The target was an RloB domain-containing protein from Gammaproteobacteria: MTKRKPPKAKLTALIVGEGSHDKAFLNHMKSIYDGRETGQKVTVDSADGGSPSDIIKSTIRKRHHADFDRRYILMDSDVGISHKDRKRAKSAGIELIISTPVCLEGMLLEIIGEAAFGTNQACKDALHPLLSGRPTMAKSYTEKFTKPILDGSAKSQIITLRNAIGNMKAK

The starting binder was a nanobody: QVQLVESGGGLVQPGRSLRLSCAASGYPISSFAMAWYRQAPGKQRELVASISILGRIKYADSVKGRFTISRDNGKNTVYLQMNSLKPEDTAVYYCNVGVGAYWGQGTQVTVSS

A model of the two together, with the target as the first chain:
Amino acid sequence: MTKRKPPKAKLTALIVGEGSHDKAFLNHMKSIYDGRETGQKVTVDSADGGSPSDIIKSTIRKRHHADFDRRYILMDSDVGISHKDRKRAKSAGIELIISTPVCLEGMLLEIIGEAAFGTNQACKDALHPLLSGRPTMAKSYTEKFTKPILDGSAKSQIITLRNAIGNMKAK
Amino acid sequence: QVQLVESGGGLVQPGRSLRLSCAASGYPISSFAMAWYRQAPGKQRELVASISILGRIKYADSVKGRFTISRDNGKNTVYLQMNSLKPEDTAVYYCNVGVGAYWGQGTQVTVSS
């Protein structure tokens, strides 16, 4: 008797955050925009840290059982990304999403109407107390980063992410 | 679901004062940036005043020194105190919460002799 294989999502997407805070925010966005009707399966993961080159190389190697149809990396803007690394990402079909200004937390501050600060640590020190819990937990982002706030954001990074996770065409 | 109700608009003579209120329900206003926008007939909506979660306040140049934004978290209400009103302040005033995420229906302010 042959077991029937479960149906697969039409598309598979991988979104890799630079670190655990990026992953937590990406999982929060996934809880809002991913669903059965999107026609895709979204996997969120994080890199082990390292240079932009290391993050890109490790993302290329990520597999579950087959290659992902779409791949994205969310990484900070406070570290330069070489032309060689950008070409490597492009050749592998990876879209880079750069958190501006400064870092993830700087971008998130601007999304909720605050000014970002000049350093990664200053942005973290300002944002993290505004969360309802630890910054490594997706649920900590729910109070401030609601669907209407994310839907209305003009940040290109958020437009790209919500369209990617929701399997929507860019506007 | 955040709902916003503006009040306090009306017809006043130049030089007089009005205080606009925006009562929120659904979520505490302390969780969001708050702003007042206005739109005069035939013009684009413009920012009048904002107060961030961290308490940073901004005003349009045209209202600085005359208007004051404030909030009362206990009443879940944001205010716009408008002093020394001028005919060019005539507009529909909108309460905005969450950097454009939530809008009220607006309250008319008319400054005319």

Numbering runs sequentially along each chain, so binder residues discussed here stop at 102, and higher numbers belong to the target.

The site offered hydrophobic side chains at Ile112, Pro148 and Ile149, flanked by acidic Glu114 and Glu143. The binder's CDR1 lay by Glu143, CDR2 along Glu114, and CDR3 against Ile112 and Pro148. Every structure and change in binding that follows was computed, not measured.

## Variant 1: A33Q + V99P

Upon A33Q + V99P, the complex was predicted to form more readily. In CDR1, Ala33 had only grazed the target, whereas the longer glutamine packed against Gly113. In CDR3, proline kept valine's contact with Ile112 and may have stiffened the loop. Both substitutions were carried forward.

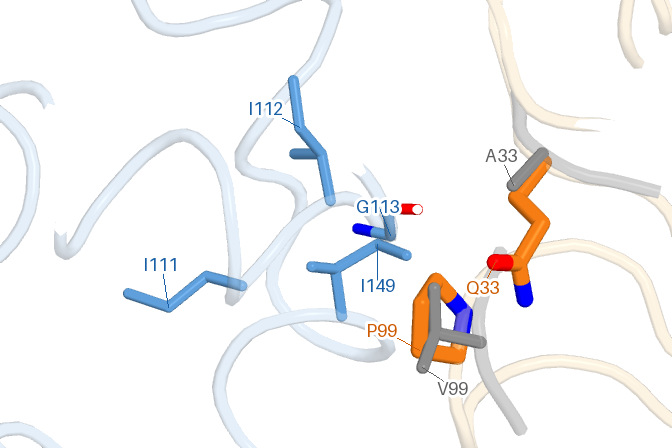
V99P and A33Q near target Ile112 and Gly113, with old side chains gray, new ones orange and target residues blue. Dashes in these pictures mark polar contacts in a single prediction; the discussion ignores those that don't recur across predictions.

## Variant 2: L54I + Y102T

The thing to know about L54I + Y102T is that it greatly weakened the predicted interaction. No reliable pose emerged. Leu54 had rested on target Glu114 and Leu130, and Tyr102 on Pro148. Isoleucine branches nearer the backbone and threonine is much smaller than tyrosine, so either could have spoiled the fit.

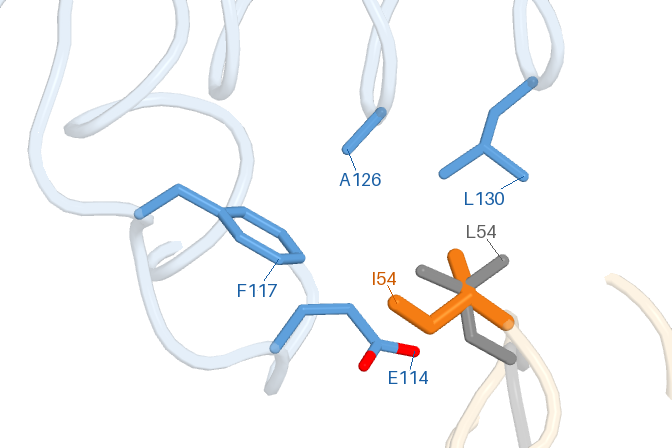
L54I beside target Glu114 and Leu130.

## Variant 3: S52P + G100L

Per the model, S52P + G100L probably lowered affinity sharply. The binder's placement became uncertain. Proline could not replace the hydrogen bond from Ser52 to target Glu114, and leucine added bulk where Gly100 had brushed Gly152.

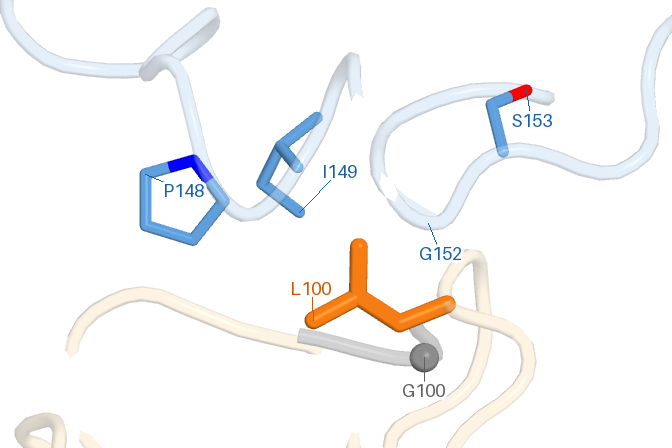
G100L near target Pro148, Ile149 and Gly152.

## Variant 4: M34T + Y102W

Once M34T + Y102W was in the sequence, predicted affinity was higher. Tyr102 had covered target Pro148, while tryptophan's broader ring also reached Thr146 and Ile149. That plausibly explained the gain, although Leu54 lost contact with Leu130. Position 34 made no lasting contact either way. Both substitutions stayed.

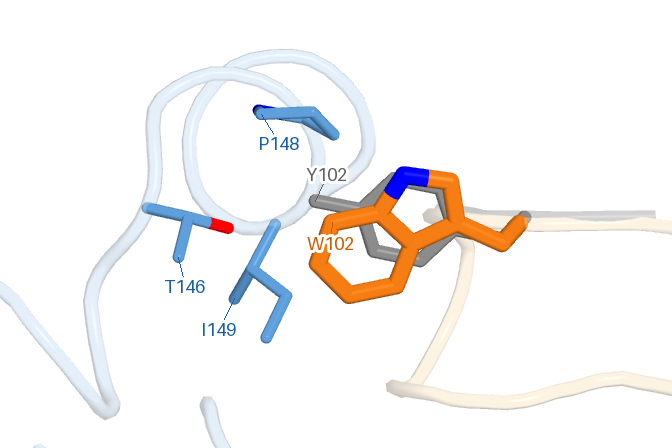
Y102W against target Thr146, Pro148 and Ile149.

## Variant 5: Y27M + F32Y

Upon Y27M + F32Y, the modelled complex formed more readily. Phe32 had packed on target Ile149. Tyrosine kept that contact, added Thr146 and hydrogen-bonded to the backbone of Glu143, suggesting a use for its hydroxyl. Trp102 let go of Ile149, and neither residue at 27 steadily touched the target. This became the best design so far.

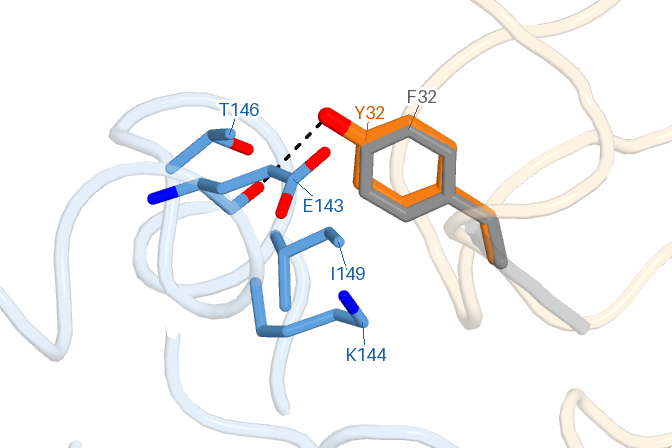
F32Y among target Glu143, Thr146 and Ile149.

## Variant 6: I53G + L54R

The thing to know about I53G + L54R is that it severely weakened predicted binding. Both backbone hydrogen bonds to target Glu114 survived, but glycine gave up Ile53's packing on Ile112 and Lys144. Arginine traded Leu130, which Leu54 had regained, for Ala126. Lost hydrophobic packing was a likely cost, and Ser31's bond to Glu143 also disappeared.

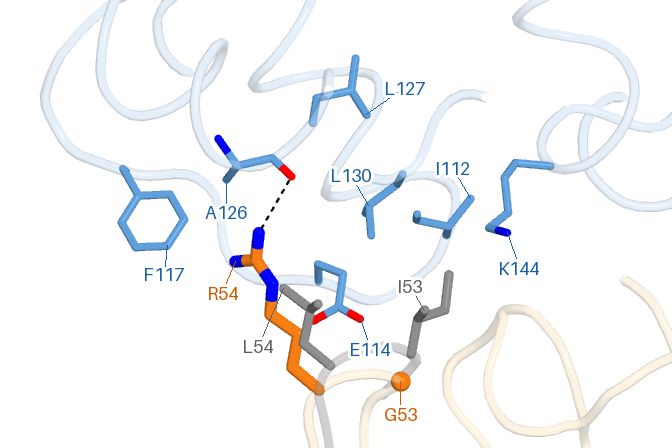
L54R and I53G near target Ile112, Glu114, Ala126 and Leu130.

## Variant 7: S52N + I53R

Per the model, S52N + I53R probably cut affinity steeply. There was no trustworthy pose to inspect. Asparagine may have been too large to reproduce Ser52's bond to target Glu114, while arginine brought positive charge where Ile53 had met Ile112 and Lys144.

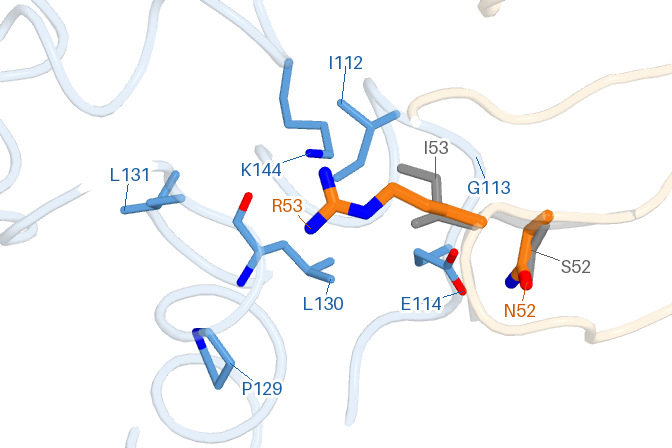
I53R and S52N laid onto the earlier pose, near target Ile112, Glu114 and Lys144.

## Variant 8: G100S + A101L

Once G100S + A101L was in place, expected affinity was much lower. Leucine touched target Pro148 and Ile149 as Ala101 had, while serine lost Gly100's glancing contacts. Arg56 gained a salt bridge to Glu114, but Ser31 and Tyr32 both lost their bonds to Glu143. The added bulk may have shifted the binder.

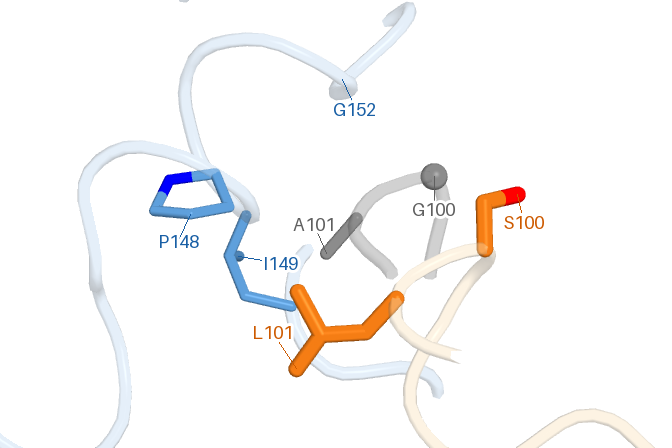
A101L and G100S beside target Pro148, Ile149 and Gly152.

## Variant 9: S31D + S52I

Upon S31D + S52I, the complex was predicted to form far less readily. No dependable pose remained. These serines had hydrogen-bonded to target Glu143 and Glu114, respectively. Aspartate would be expected to repel glutamate, and isoleucine has no hydroxyl to offer.

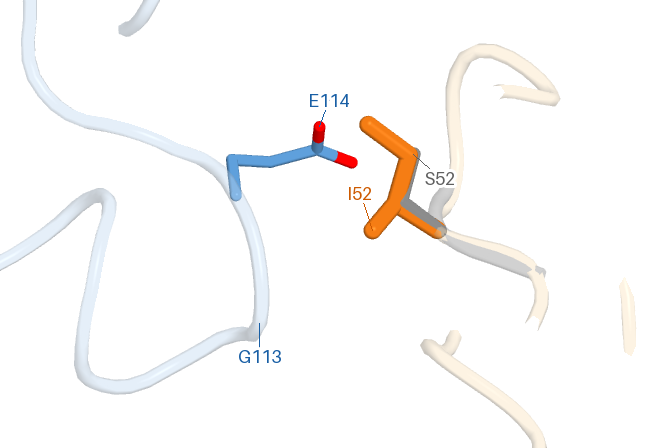
S52I laid onto the earlier pose, beside target Gly113 and Glu114.

## Variant 10: Y32V + G98Y

The thing to know about Y32V + G98Y is that it greatly weakened the computed interaction. The pose was unresolved. Valine lacked the reach and hydroxyl with which Tyr32 had engaged target Glu143, Thr146 and Ile149. A ring replacing CDR3's Gly98 may also have crowded Ile149.

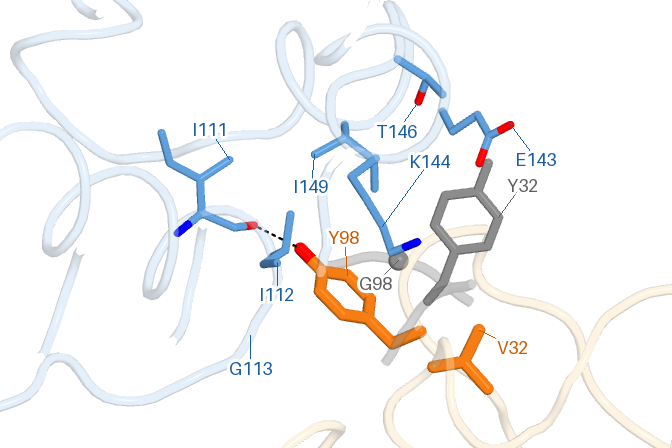
Y32V and G98Y near target Glu143, Thr146 and Ile149.

## Variant 11: S31R + A101S

Per the model, S31R + A101S probably lowered affinity. Arginine replaced Ser31's hydrogen bond to target Glu143 with a salt bridge. Serine kept Ala101's packing on Pro148 and Ile149 and added bonds to their backbone. These contacts did not explain the loss, though stripping water from polar groups can be costly.

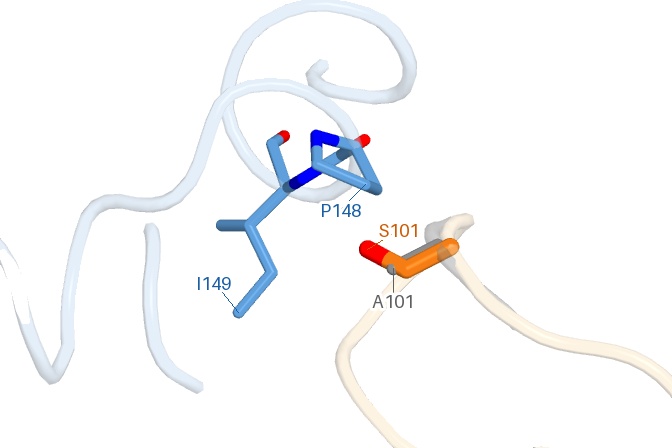
A101S against target Pro148 and Ile149.

## Variant 12: S52I + L54G

Once S52I + L54G was introduced, predicted affinity was far lower. The binder could not be placed reliably. Ser52's hydroxyl was no longer available to target Glu114, and glycine removed the side chain that had covered Glu114 and Leu130.

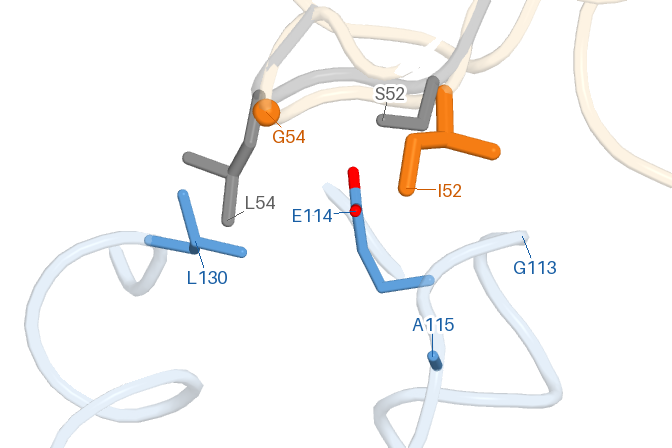
S52I and L54G laid onto the earlier pose, near target Glu114 and Leu130.

## Variant 13: I53F + P99L

Upon I53F + P99L, the modelled complex formed much less readily. No convincing pose appeared. Ile53 and Pro99 had both leaned on target Ile112. Their replacements were hydrophobic but larger, suggesting that shape mattered too.

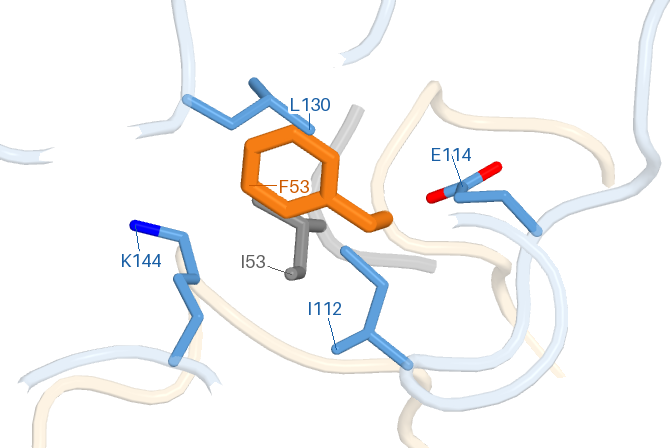
I53F near target Ile112, Leu130 and Lys144.

## Variant 14: S31A + R56V

The thing to know about S31A + R56V is that it left predicted binding about the same. Alanine touched target Glu143 without Ser31's hydrogen bond, and valine lost Arg56's bond to the Gly113 backbone. Neither bond seemed essential, but the best design so far stayed unchanged.

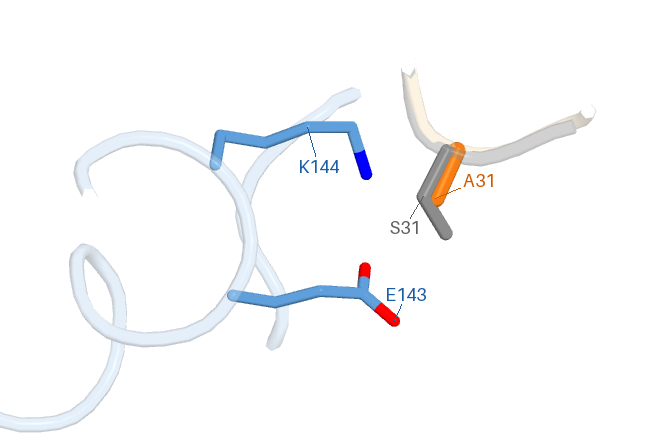
S31A beside target Glu143 and Lys144.

## Variant 15: S31T + I53Y

Per the model, S31T + I53Y probably reduced affinity substantially. Threonine lost Ser31's bond to target Glu143 and merely brushed Lys144. Tyrosine kept the backbone bond to Glu114 but packed on Leu130 instead of Ile112 and Lys144, perhaps because its ring could not fit isoleucine's space.

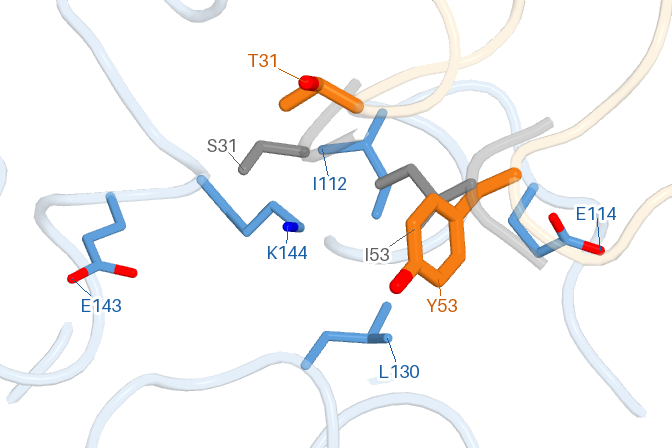
I53Y and S31T near target Ile112, Leu130, Glu143 and Lys144.

## What the target wants

The best design overall was variant 5, carrying Y27M + F32Y + A33Q + M34T + V99P + Y102W. It had a confidently modelled interface and far better predicted binding than the start.

Its sequence was: QVQLVESGGGLVQPGRSLRLSCAASGMPISSYQTAWYRQAPGKQRELVASISILGRIKYADSVKGRFTISRDNGKNTVYLQMNSLKPEDTAVYYCNVGPGAWWGQGTQVTVSS

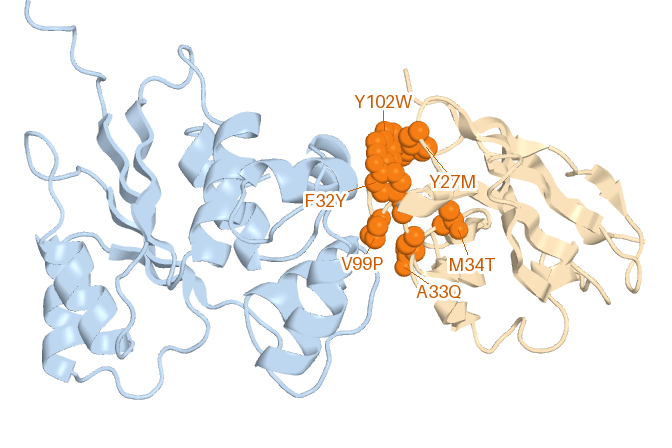
The whole final complex, with the target pale blue, the binder pale orange and side chains changed from the start as orange spheres.

Because substitutions came in pairs, individual roles remained inferences. The predictions favored broad aromatic rings at binder positions 32 and 102: tyrosine reaching the target's Glu143 backbone and Ile149, and tryptophan covering Thr146 and Pro148. Along target Ile112 to Glu114, they favored Gln33, compact Pro99, the small hydrogen-bond donor Ser52, and aliphatic Ile53 and Leu54.

They argued against replacing that CDR2 trio, enlarging Gly98, Gly100 or Ala101, or shrinking the two rings. Binder position 31 accepted serine or alanine, and Arg56 appeared dispensable. Extra polar contacts alone did not assure better predicted binding.